Target, a Fido domain-containing protein from Methanothrix thermoacetophila: MTRYKITAEMIIEIHDLLGPDLEIQGIRDKGTLDYLVERINKERDVFKRAAWALYLADQHPFWDGQKRTAFYLADMILRADGSTYMKSKIRSYRC

Starting nanobody: QVQLAETGGGLVQPGGARTLSCAASESSRPISVMGWYRQAPGKPRELVAEILRAGFTIYGDSLKGRFTISRDNAANTVNLQMNNLAPEDTALYYCNAKLFGRDGDEEYWGQGTQVTVSS

The site is a helical face of the target, with greasy M10, L17 and M76 and aromatic Y72 among charged E13, R68 and R79, plus the N-terminal loop around Y4. Residues are numbered sequentially along each chain, without an antibody scheme. Every structure and every gain, loss or tie below is a computed estimate, not a measurement. Each step alters the working design, the best nanobody so far.

## Step 1: S32D

In CDR1, S32 rests against target L17. What does a negatively charged aspartate do here?

Prediction: S32D is expected to boost binding and joins the working design. D32 still touches L17. Elsewhere, nanobody R102 gains a salt bridge to target D21, while nanobody Y37 loses its packing against target R79. The benefit may be indirect.

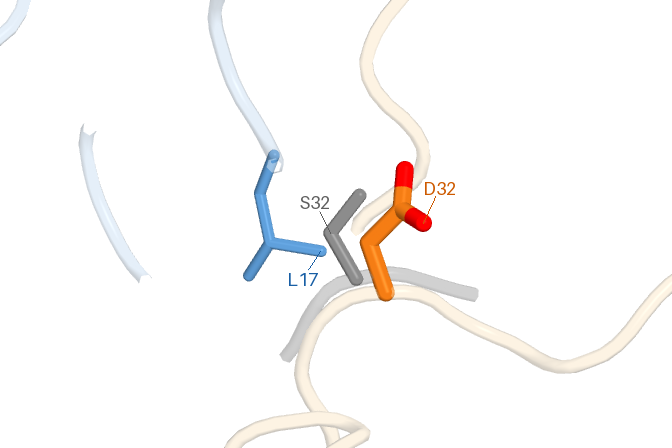
S32D beside target L17, with the old side chain gray, the new one orange and target residues blue. In every panel, a dashed line is a polar contact in that particular model; some don't hold up in repeat predictions, and the text doesn't count them.

## Step 2: F56L

CDR2's F56 lies across target E9, M10 and E13. Can a smaller hydrophobe, leucine, stand in?

Prediction: Modelled binding drops sharply, with no reliable placement for the nanobody. Leucine may give up the ring's coverage while offering no polar contact in return.

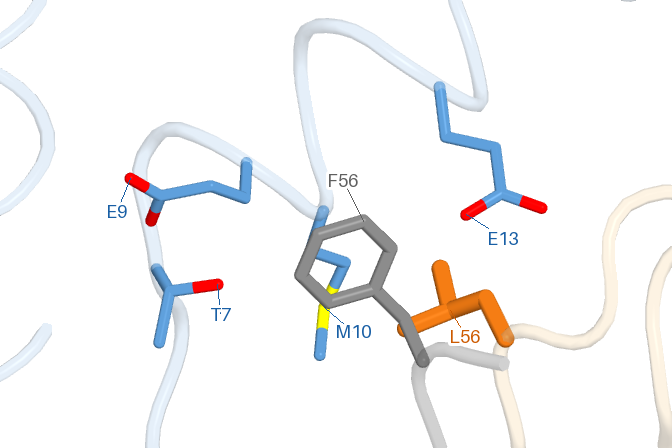
F56L with target T7, E9, M10 and E13.

## Step 3: R53I

R53, also in CDR2, leans on target L17. How does isoleucine fare against that greasy neighbor?

Prediction: R53I is predicted to diminish binding greatly, leaving the docking uncertain. A short, branched side chain probably cannot reproduce arginine's flexible reach.

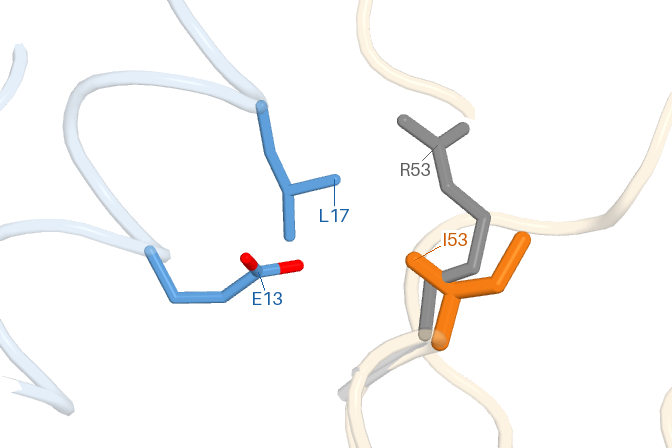
R53I with target E13 and L17.

## Step 4: R53N

What if the same arginine, lying against target L17, becomes a polar asparagine?

Prediction: This is predicted to diminish binding. N53 only grazes target E13 and L17, again suggesting that length matters. R53 stays.

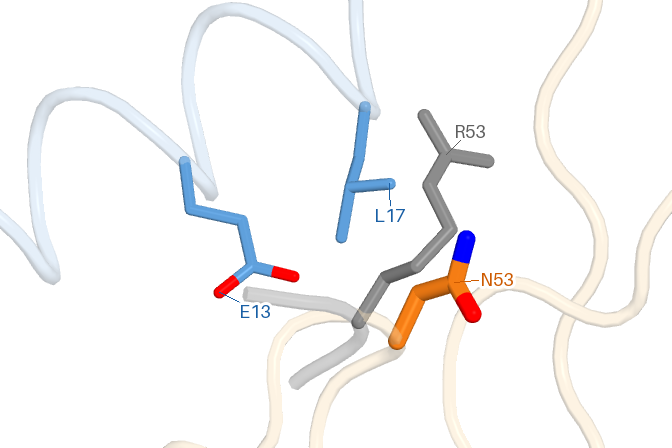
R53N with target E13 and L17.

## Step 5: V33H

CDR1's V33 just brushes target L17 and Y72. What happens with a larger histidine?

Prediction: Expected binding falls steeply, and no convincing complex forms. A polar ring may fit poorly in this largely hydrophobic spot.

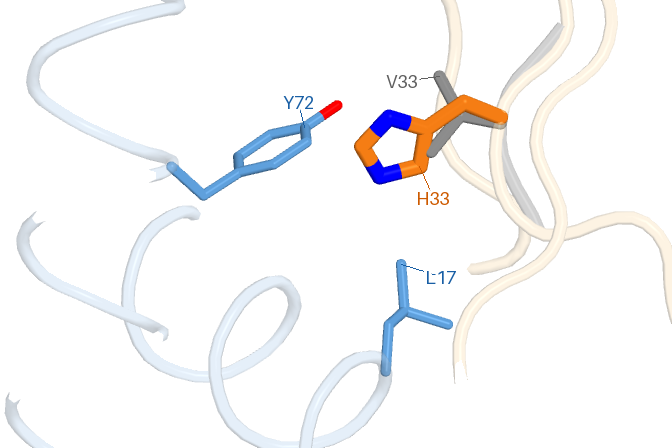
V33H with target L17 and Y72.

## Step 6: F56L, T57R, K98I

F56 covers target E9, M10 and E13, and its neighbor T57 skims M10. CDR3's K98 sits near the like-charged target R79. How do leucine, arginine and isoleucine work together in these places?

Prediction: The trio is predicted to diminish binding and is set aside. The nanobody shifts: L56 touches target M10 and E13, R57 makes a backbone hydrogen bond to target Y4, and I98 meets target R91. Nanobody L52 and A54 lose contacts with E13, which may outweigh those gains.

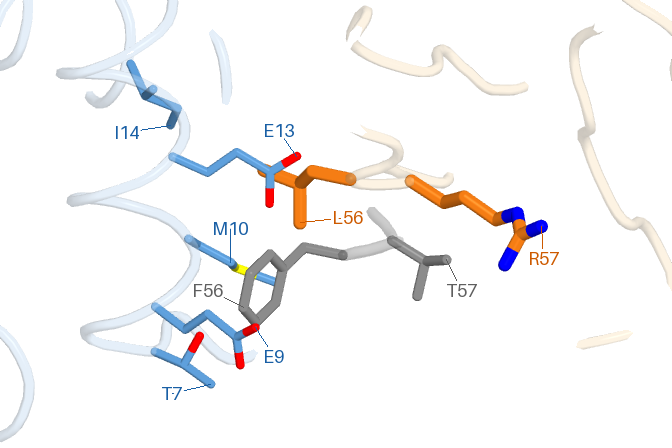
F56L and T57R with target T7, E9, M10, E13 and I14.

## Step 7: A54Y

CDR2's A54 nestles against target E13 and forms a backbone hydrogen bond with it. What does tyrosine bring?

Prediction: A54Y is predicted to diminish binding severely, with no dependable binding mode. The ring may crowd out the backbone's close approach.

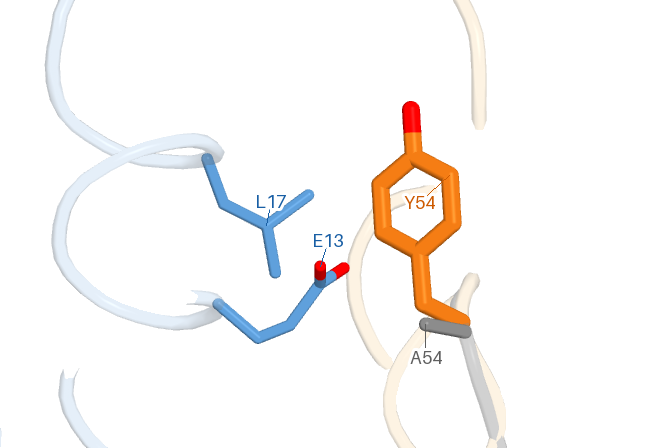
A54Y with target E13 and L17.

## Step 8: L52K

CDR2's L52 presses against target E13 and L17. How does a positive lysine suit that pair?

Prediction: Computed binding is far weaker, and the model cannot place the nanobody confidently. Although E13 is acidic, a charge here probably disrupts hydrophobic packing.

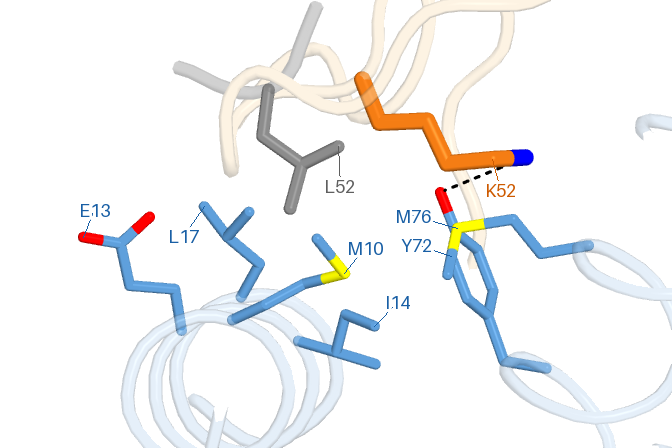
L52K with target M10, E13, I14, L17, Y72 and M76.

## Step 9: L52V

Can valine take over leucine's contacts with target E13 and L17?

Prediction: L52V is also predicted to diminish binding greatly, without a trustworthy pose. The position seems to need leucine's length and shape as well as its greasiness, so L52 remains.

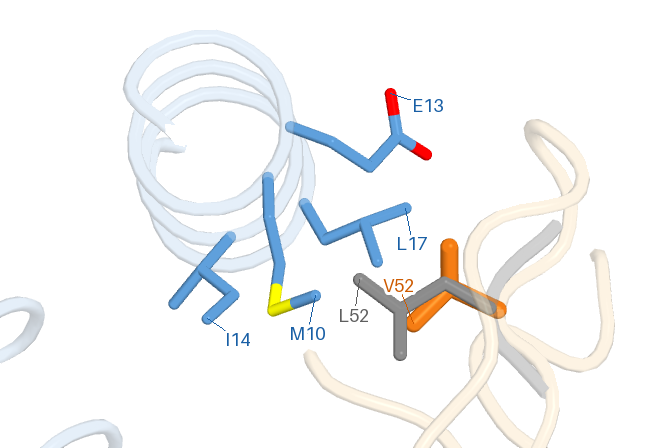
L52V with target M10, E13, I14 and L17.

## Step 10: D32Q

D32 touches target L17. What about a longer, neutral glutamine?

Prediction: The replacement is predicted to diminish binding. Q32 keeps the L17 contact, but nanobody A54 loses its backbone hydrogen bond to target E13, hinting that position 32 affects how CDR2 sits.

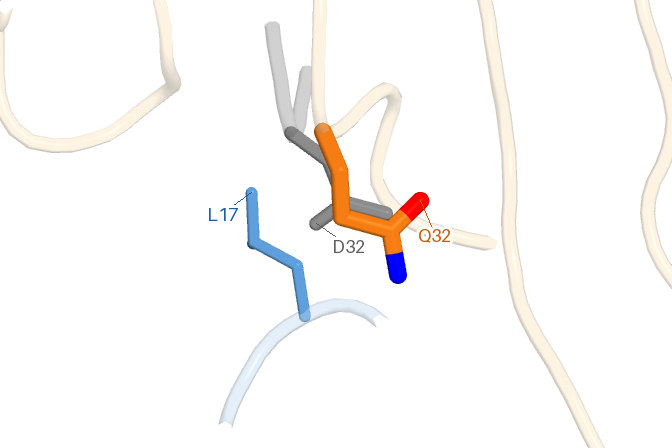
D32Q beside target L17.

## Step 11: I58L, K98Y, R102D

CDR2's I58 contacts target M10 and M76, and K98 lies near target R79. CDR3's R102 touches target P20 and forms a salt bridge with D21. What follows from leucine, tyrosine and aspartate, respectively?

Prediction: Modelled binding suffers heavily, and no clear pose emerges. R102D would set acid against acid, a plausible cause, though the three effects cannot be separated.

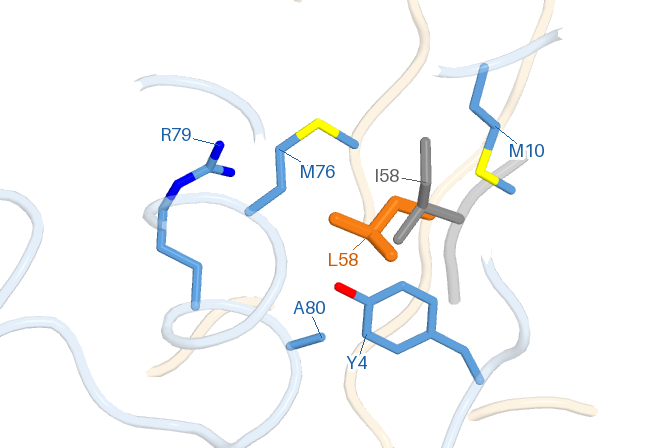
I58L with target Y4, M10, M76, R79 and A80.

## Step 12: D32V

D32's partner, target L17, is hydrophobic. How does valine do beside it?

Prediction: A large loss of binding is predicted, with the docking unresolved. D32 stays. Its advantage over serine, glutamine and valine may come from charge or loop shape, since the L17 contact does not explain it.

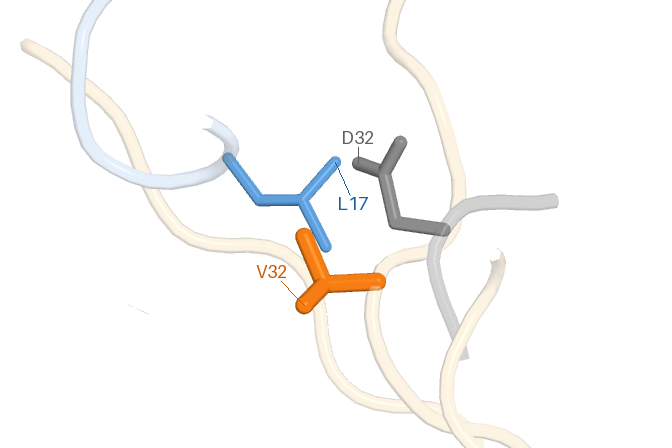
D32V beside target L17.

## Step 13: Y59W

CDR2's Y59 rests on R3 in the target's N-terminal loop. What does the broader tryptophan do?

Prediction: Y59W is predicted to diminish binding and is dropped. W59 hardly meets target Y4 and A80, and nanobody E50 loses its hydrogen bond to target Y72. The extra bulk may disturb the fit.

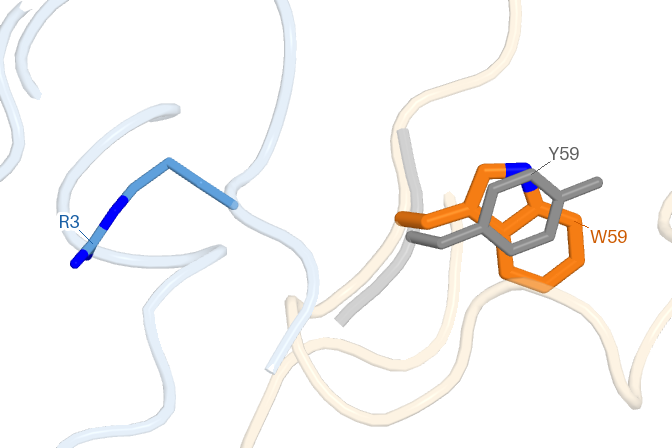
Y59W beside target R3.

## Step 14: K98R

K98 is close to target R79, positive against positive. What changes with arginine?

Prediction: Expected binding declines, so K98 stays. R98 contacts target Y72 and forms a salt bridge with D75, but remains near R79, and nanobody D32 loses touch with target L17. The new bridge may come at the expense of the surrounding fit.

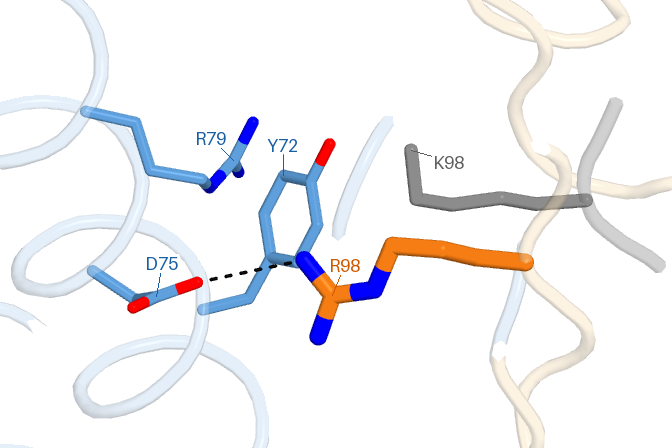
K98R with target Y72, D75 and R79.

## Step 15: E50L, R53L, F56Y

CDR2's E50 makes a hydrogen bond to target Y72 and a salt bridge to R79. R53 touches target L17, and F56 spans target E9, M10 and E13. How do two leucines and a tyrosine compare?

Prediction: Together they are predicted to diminish binding drastically, leaving no credible pose. Leucine cannot make either of E50's polar links, though the other replacements may contribute too.

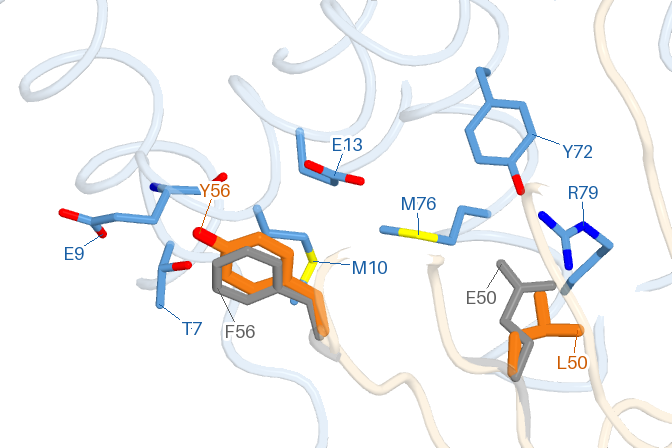
F56Y and E50L with target T7, E9, M10, E13, Y72, M76 and R79.

## Step 16: F56N

What if F56, spread over target E9, M10 and E13, becomes a small, polar asparagine?

Prediction: F56N is predicted to boost binding and enters the working design. N56 keeps the M10 contact and hydrogen-bonds to E13, a side-chain bond leucine cannot offer. Nanobody Y59 now touches target Y4, and framework D61 gains a salt bridge to target R3 and a hydrogen bond to Y4's backbone. Both changes in contact, at E13 and along the N-terminal loop, probably help.

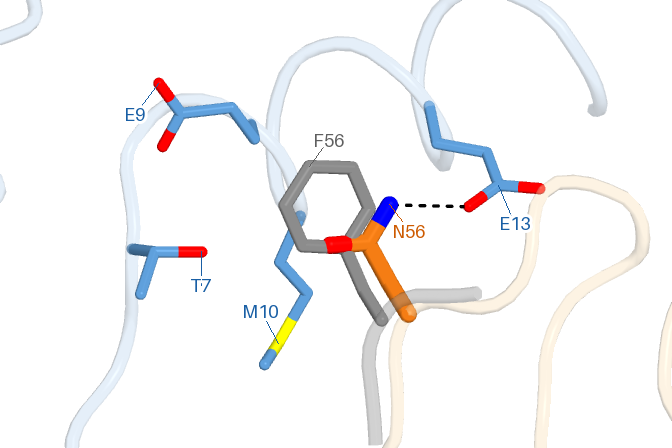
F56N with target T7, E9, M10 and E13.

## Step 17: V33W, Y59F, E107Y

V33 lightly touches target Y72, Y59 rests on target Y4, and CDR3's E107 has no lasting target contact. What comes of tryptophan, phenylalanine and tyrosine here?

Prediction: The set is predicted to diminish binding and is not kept. W33 reaches target I14, L17 and M76, but nanobody L52 and R53 lose L17, and nanobody F100 loses target L18. F59 only skims target Y4 and A80, and Y107 makes no steady contact. Tryptophan may be displacing useful neighbors.

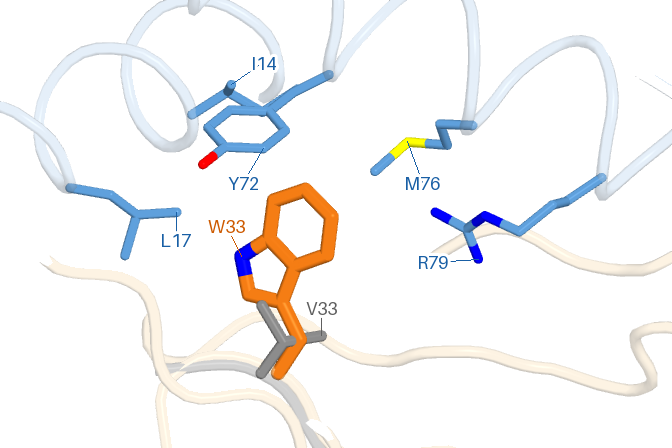
V33W with target I14, L17, Y72, M76 and R79.

## Step 18: T57S, Y59V, E107F

T57 hydrogen-bonds to target Y4, including through its backbone. Y59 also touches Y4, while E107 has no steady partner. How do serine, valine and phenylalanine fare?

Prediction: This combination is predicted to boost binding, and all three are kept. S57 retains the backbone bond, V59 sits against Y4, and F107 has no steady partner either. Nanobody I58 and D61 gain packing on target A80, I58 leaves target M10, and framework K64 hydrogen-bonds to target R3's backbone. Smaller side chains may let CDR2 settle against the N-terminal loop, but no single replacement can be credited.

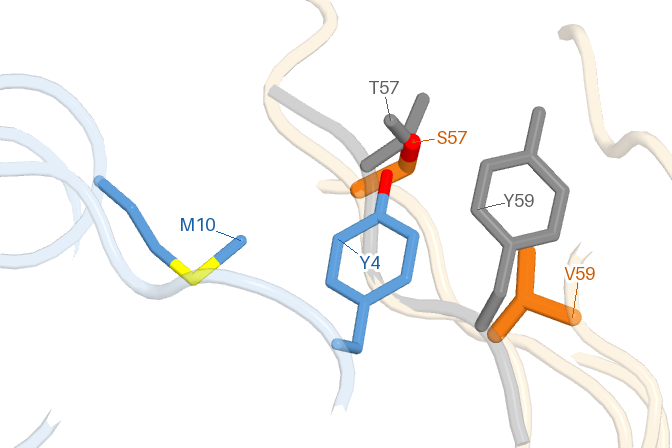
T57S and Y59V with target Y4 and M10.

## What this target wants

The best design carries S32D, F56N, T57S, Y59V and E107F. It is predicted to bind far better than the starting nanobody, with a confidently modelled interface.

Final nanobody: QVQLAETGGGLVQPGGARTLSCAASESSRPIDVMGWYRQAPGKPRELVAEILRAGNSIVGDSLKGRFTISRDNAANTVNLQMNNLAPEDTALYYCNAKLFGRDGDEFYWGQGTQVTVSS

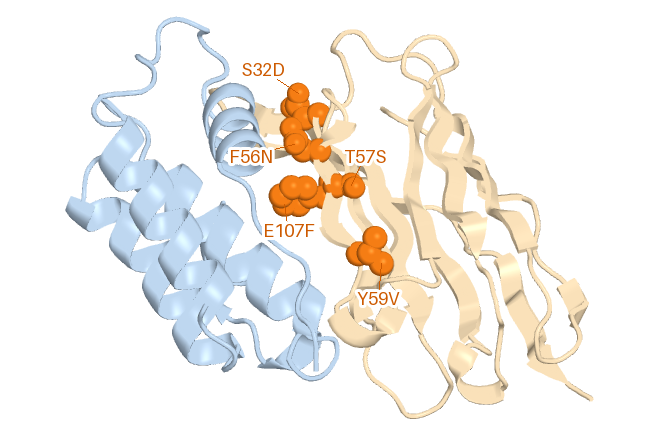
The final complex, with the target pale blue, the nanobody pale orange and side chains that differ from the start as orange spheres.

Around target E13 and L17, the predictions favor a precise fit from the nanobody: leucine at 52, a long arginine at 53, a small alanine at 54, a hydrogen-bonding asparagine at 56 and aspartate at 32. Nanobody F100 covers target L17, L18 and Y72.

On the target's other helical stretch, the favored design keeps acidic E50 against target Y72 and R79, acidic D105 against target R68, and hydrophobic I58 against target M76 and A80. Along the target's N-terminal loop, it uses compact S57 and V59, so far favored only alongside F107, with polar contacts from framework D61 and K64.

The predictions argue against rings at nanobody positions 33 and 54, shorter side chains at 52 and 53, lysine at 52, tryptophan at 59 and arginine at 98. They also discourage adding grease just because the neighbor is greasy, as valine at 32 and isoleucine at 53 show.